A histidine flanked by leucines and acidic side chains marks the site on NHP2-like protein 1 where a helical, 64-residue minibinder is modelled to sit. All structures and outcomes here are computed predictions about that interface, not measurements.

Target sequence: MASSKIRQNTCIRREDSNTSSIMSETEVNPKAYPLADATLSKTILDLVQQASNYKQLRKGANESTKTLNRGISEFIVMAADAEPLEIILHLPLLCEDKNVPYVFVRSKQALGRACGVSRPIIATSVTIKEGSQLKPQIQSVQMAIERLLV

Starting binder: GEEEGVEHLARLMARVGRKPPYSRILKENMPEIVRRLLLDMFPSEEERERIAKRILERFKELMQ

Backbone model:
């Protein structure tokens, strides 16, 4: 229970504990870097859904690791609310090694829905496909992710 | 070979670990990160633990 206020020191303390559950924009694990904002997240999740439909998607932390080691990943999307987050923290390092863009979105449930499954998904890899109709959108997202690191 | 892989991963960790968000992330989570990096490369848990120790030792040397 922690909160600070304009008035309120002795005051508030109060904060009010009771509002924390609805402040989703501010309760993201700081280890989930870089984090996409709401607009970029929607674009990414829409593209993930299209990649699934075009059979250019692998789902799961282990499958994502394999695509990176095989050199067939266009970019990696992870969920900031993975529990524990530690199980996917090797992915940013591997992406840095392979020069593959990577980004977190807030919700594993949303990522799971984008993947077309009813379970939460904590990591995905959009894969390289020759002649893909998605190439322009993939390139746009890759550029947007790279700008987050500036 | 094994020696090249150990050096490569240790140098990767040292390079990424100098970046501000990753210096803390690696410090706090290094055993799990290394274990996960090795899963796809080595099938034996015993072998992964042995190799992980070599990587971590080399990483500490590079971070001096």

Every mutation is in the binder, and each variant is compared with the incumbent, the best design so far.

The first variant carries H8R, P21F and N29K. His8 hydrogen-bonds to target Asp97, Pro21 rests on target Tyr33, and Asn29 meets target Glu86 and Leu89. Swap these in and the binder ends up far weaker in prediction. No reliable complex emerges, so the cause is unclear.

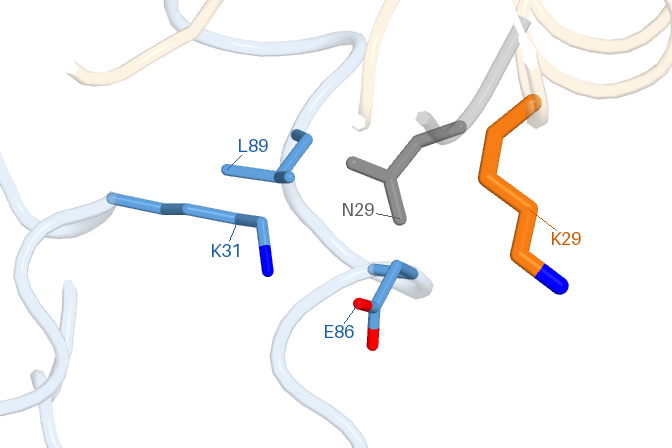
N29K near target Lys31, Glu86 and Leu89, with the old side chain gray, the new one orange and target residues blue. These views use one predicted model apiece and draw its polar contacts as dashes; the text goes by what most predictions agree on, which may be fewer bonds.

P21H and D40Q replace the proline on target Tyr33 and the aspartate bonded to target Asn69. Predicted binding verdict: improved. His21 keeps the tyrosine contact, while Gln40 hydrogen-bonds to the backbone of target Asn62 and lies against Thr65 and Lys66. Glutamine's longer reach may help, though either mutation could be responsible. Both carry forward.

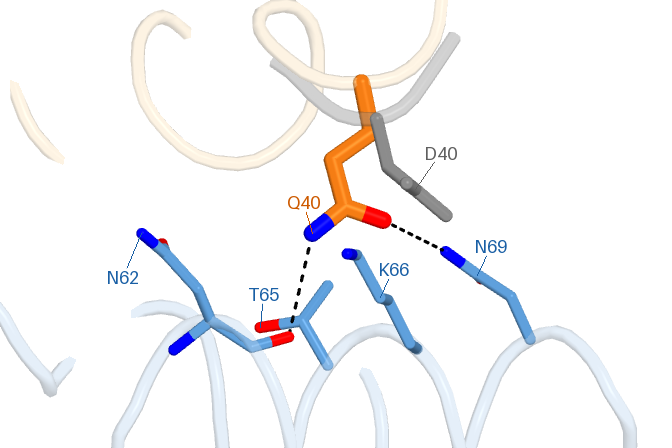
D40Q among target Asn62, Thr65, Lys66 and Asn69.

K19R, I25V and K53E alter a salt bridge to target Glu96, a contact with target Lys31 and a position off the interface. The computed call: far worse. Arg19 keeps the bridge and Val25 touches target Lys31 and Leu89, but binder Gln40 loses its backbone bond. These modest changes hardly explain the drop.

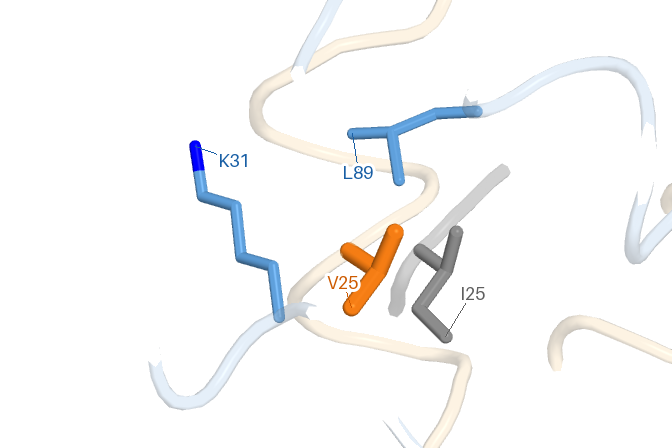
I25V beside target Lys31 and Leu89.

K19R returns with N29D and R36N. Asn29 currently hydrogen-bonds to target Lys31, and Arg36 lies across target Ile87 and His90. With these swaps, the binder is expected to bind much like the incumbent, which stays. Asn36 retains only the histidine contact. Asp29 pairs with target Lys31 but approaches the negative Glu86, so attraction and repulsion may cancel.

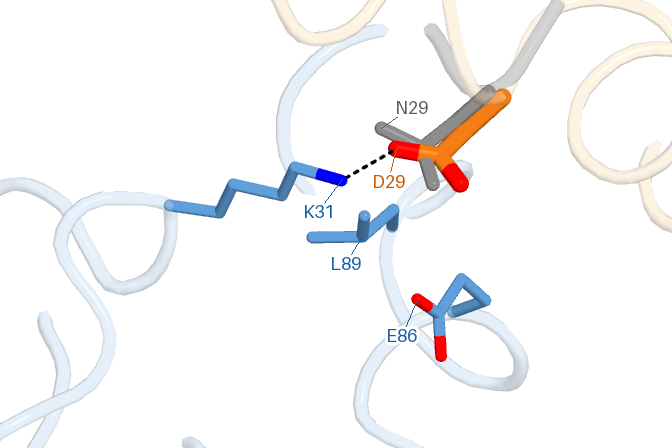
N29D with target Lys31, Glu86 and Leu89.

E28K, E32K and I33V change the second helix, where Glu28 pairs with target Lys31, Glu32 touches target Glu86, and Ile33 covers target Leu89 and His90. Predicted binding verdict: much worsened. The binder has no dependable placement. Repulsion from target Lys31 and thinner hydrophobic packing are both plausible causes.

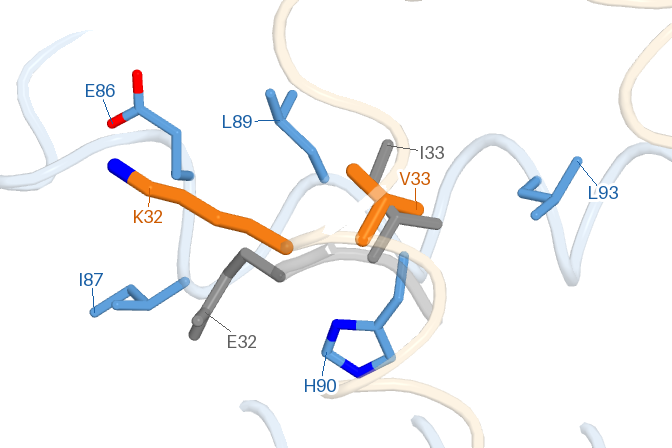
I33V and E32K near target Glu86, Leu89, His90 and Leu93.

H8E and N29Y replace the hydrogen-bond partners of target Asp97 and Lys31. The modelled call: worse. Glu8 makes no lasting contact, perhaps repelled by the aspartate, while Tyr29 lies against target Lys31, Glu86 and Leu89. The binder shifts, and its His21 and Tyr22 leave target Tyr33.

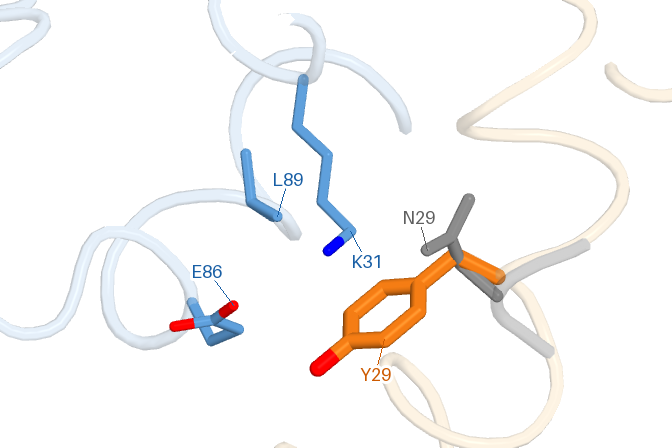
N29Y near target Lys31, Glu86 and Leu89, with the old binder overlaid on the new pose.

K19R and N29D next appear as a pair, again changing the partners of target Glu96 and Lys31. Swap them in and predicted binding stays about level, leaving the incumbent in place. Both form salt bridges, with Asp29 still near target Glu86. The result is similar with or without R36N, suggesting that asparagine is tolerated at position 36.

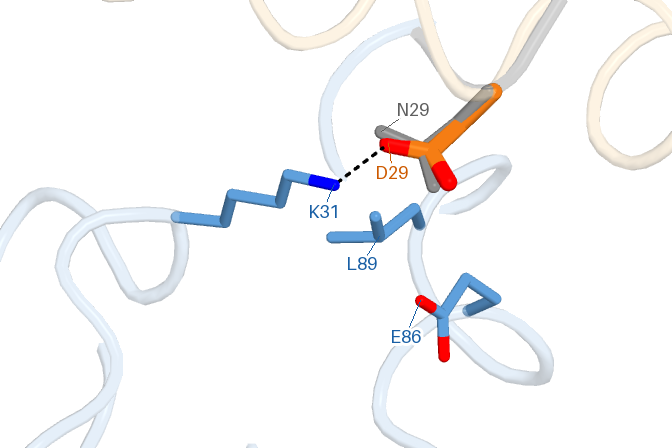
N29D beside target Lys31, Glu86 and Leu89.

V16A, K19R and Y22L come together. Val16 touches target Leu93 and Glu96, Lys19 pairs with that glutamate, and Tyr22 contacts target Tyr33 and hydrogen-bonds to target Tyr102. Computed binding verdict: improved. Ala16 keeps the leucine contact, Arg19 keeps the bridge, and Leu22 meets target Glu96. Binder Arg15 gains a salt bridge to target Asp97. Smaller side chains may let the helices settle differently, although no mutation earns sole credit. All three carry forward.

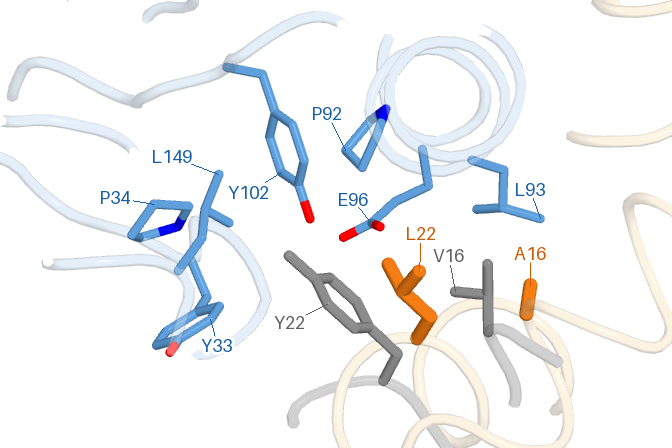
Y22L and V16A among target Tyr33, Leu93, Glu96 and Tyr102.

R19N, H21M and N29W replace residues contacting target Glu96, Tyr33 and Leu89, respectively. The predicted call: far worse. No trustworthy arrangement is found. Asparagine cannot supply the salt bridge, and tryptophan may be too bulky for position 29.

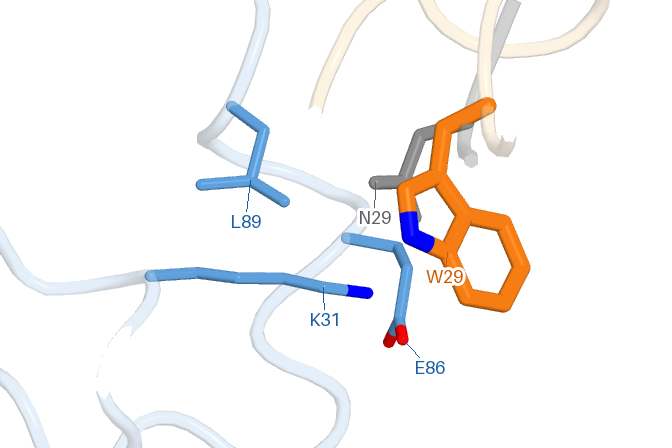
N29W near target Lys31, Glu86 and Leu89, overlaid on the earlier design's pose.

A16V and H21P restore the starting residues opposite target Leu93 and Tyr33, while L37K replaces a leucine touching target His90 and Leu94. Make these swaps and the modelled binder ends up far weaker. Its position is uncertain. A charge against the hydrophobic patch is a likely cost, though the reversions may contribute.

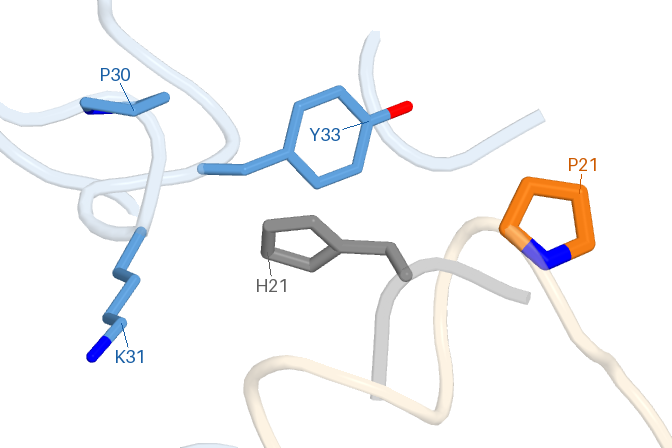
H21P near target Pro30, Lys31 and Tyr33, overlaid on the earlier design's pose.

E32V and R36N change the glutamate against target Glu86 and the arginine over target Ile87 and His90. Predicted binding verdict: steady, so the incumbent stays. Val32 still touches the glutamate. Asn36 keeps the histidine contact and bonds to the backbone of target Ile87, perhaps compensating for its shorter reach.

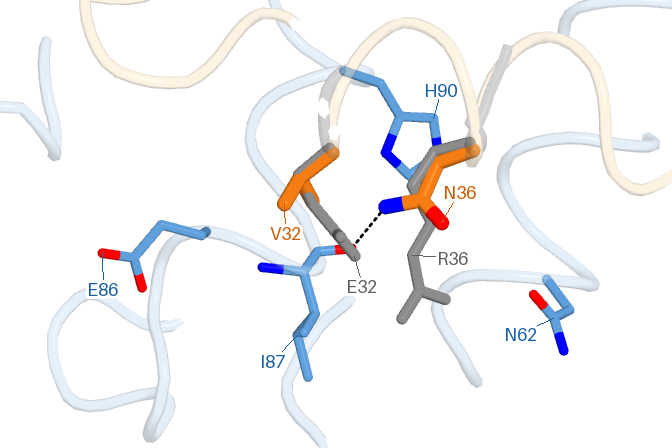
R36N and E32V near target Asn62, Glu86, Ile87 and His90.

In the variant with A14M, R19K and I33D, the old Ala14 has no regular partner, Arg19 pairs with target Glu96, and Ile33 sits among target Leu89, His90 and Leu93. The computed call: far worse. The complex cannot be placed reliably. Lysine formed the bridge in earlier designs, so suspicion falls mainly on burying aspartate among leucines.

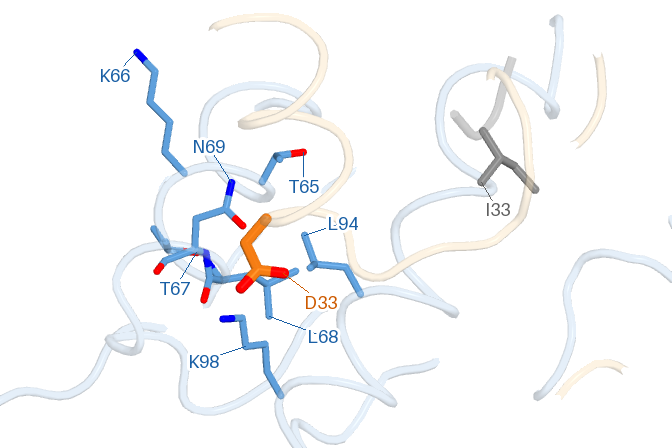
I33D overlaid on the earlier design's pose, with target Thr65, Lys66, Asn69 and Leu94.

L12F, L22N and Q40Y follow. Leu12 touches target Leu93 and Asp97, Leu22 meets target Glu96, and Gln40 reaches target Asn62, Thr65 and Lys66. Swap these in and expected binding is far weaker. No convincing pose remains, possibly because the rings crowd the interface or asparagine sacrifices packing.

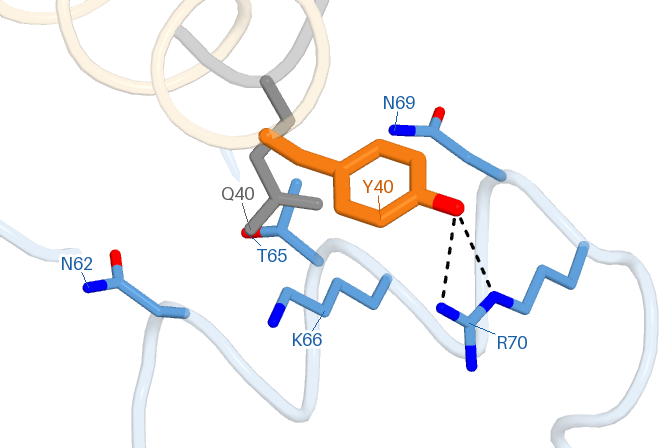
Q40Y among target Asn62, Thr65, Lys66 and Asn69.

A16D, E28D and R36L alter the contact with target Leu93, the bridge to target Lys31, and the packing over target Ile87 and His90. Modelled binding verdict: much worsened. Leu36 preserves its contacts, but Asp16 disengages, Asp28 only grazes the lysine, and binder Arg15 loses its bridge. Aspartate is probably too polar at position 16 and too short at 28.

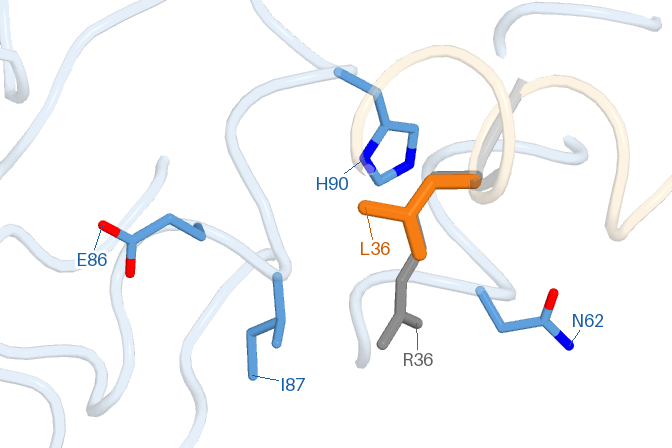
R36L near target Asn62, Glu86, Ile87 and His90.

H8Y, L22V and R36P replace partners of target Asp97, Glu96, and Ile87 with His90. The predicted call: far worse. Tyr8 keeps the hydrogen bond, Val22 merely brushes target Tyr102, and Pro36 touches the histidine. Binder Glu28 loses its salt bridge. Proline may distort the second helix, and valine may lack leucine's reach.

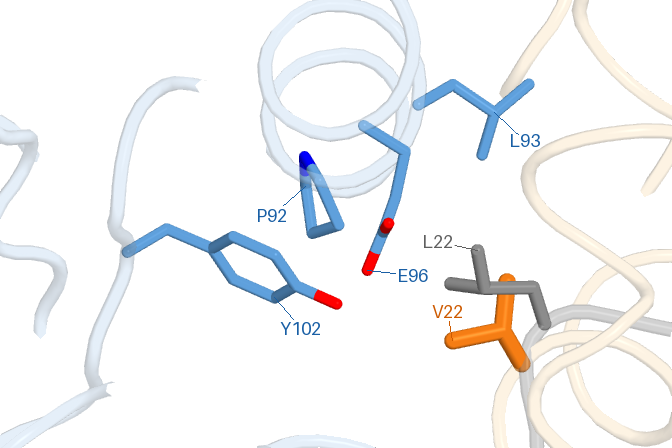
L22V near target Pro92, Leu93, Glu96 and Tyr102.

L22Y, E28W and N29W put aromatic rings where the incumbent contacts target Glu96, Lys31 and Leu89. With them, the binder ends up far weaker by prediction. It finds no secure placement. Tyrosine was accommodated earlier, so tryptophan bulk and the loss of Glu28's charge are likelier causes.

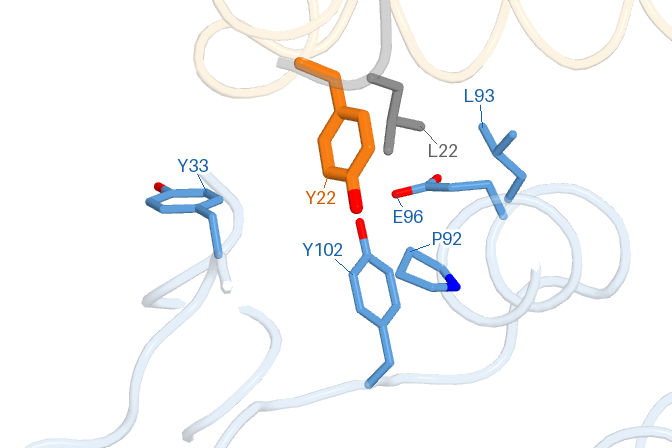
L22Y among target Tyr33, Pro92, Glu96 and Tyr102.

R19V and R36T replace the arginine paired with target Glu96 and the one over target Ile87 and His90. Computed binding verdict: much worsened. Thr36 hydrogen-bonds to the histidine, but Val19 scarcely reaches the glutamate. The missing salt bridge is the likeliest cost, although threonine also suits helices poorly.

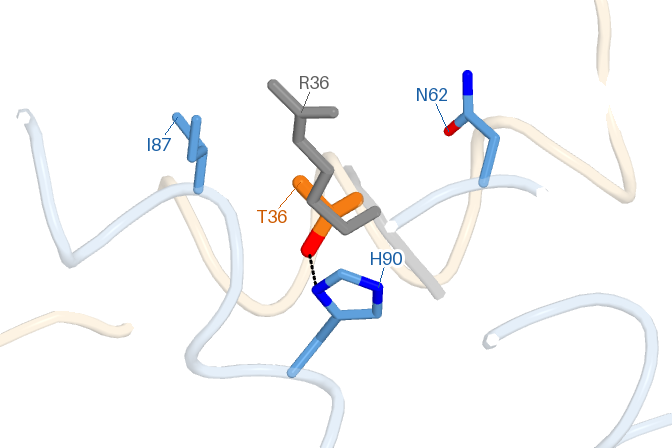
R36T beside target Asn62, Ile87 and His90.

M30G, E32V and I55V change the glutamate against target Glu86 and two residues without lasting target contacts. The predicted call: better. Val32 keeps that contact, while Gly30 and Val55 remain off the interface. Binder Leu26 gains target Leu93, and binder Asn29 gains target Lys31 and Glu86, though binder His8 loses its hydrogen bond. Removing an acid beside an acid may help, but E32V brought no gain alongside R36N, so subtle repacking of the binder may matter too. All three are kept.

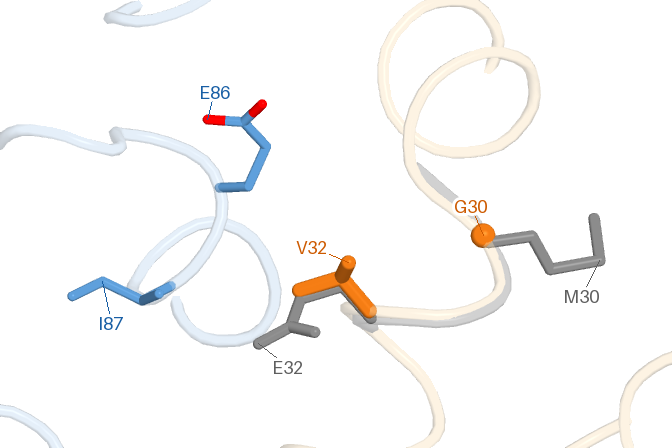
E32V and M30G with target Glu86 and Ile87.

This variant is the best overall, with a confidently modelled interface and far better predicted binding than the start. It carries V16A, K19R, P21H, Y22L, M30G, E32V, D40Q and I55V.

Final binder: GEEEGVEHLARLMARAGRRPHLSRILKENGPVIVRRLLLQMFPSEEERERIAKRVLERFKELMQ

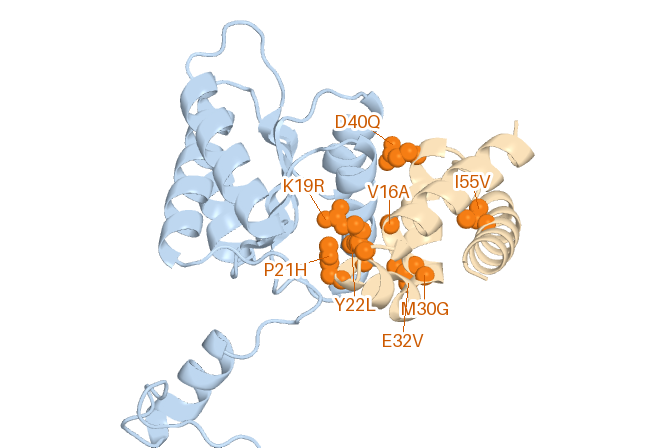
The final complex, with the target pale blue, the binder pale orange and side chains that differ from the start as orange spheres.

The predictions favor a hydrophobic center, in which binder Leu12, Ala16, Ile25, Leu26, Ile33 and Leu37 cover target Leu89, His90, Leu93 and Leu94. Around it they favor complementary charges: binder Arg15 for target Asp97, a positive residue at 19 for target Glu96, and glutamate at 28 for target Lys31. The best design also places His21 on target Tyr33, Leu22 on target Glu96, Val32 on target Glu86 and Gln40 along target Thr65 and Lys66. Position 29 suits a small polar side chain, and position 36 accepts arginine or asparagine.

Because the mutations came in groups, the warnings are inferences. The predictions disfavor charges at binder positions 16, 33 and 37, large side chains at 29, proline at 36, and changes that give up the salt bridges at 19 or 28.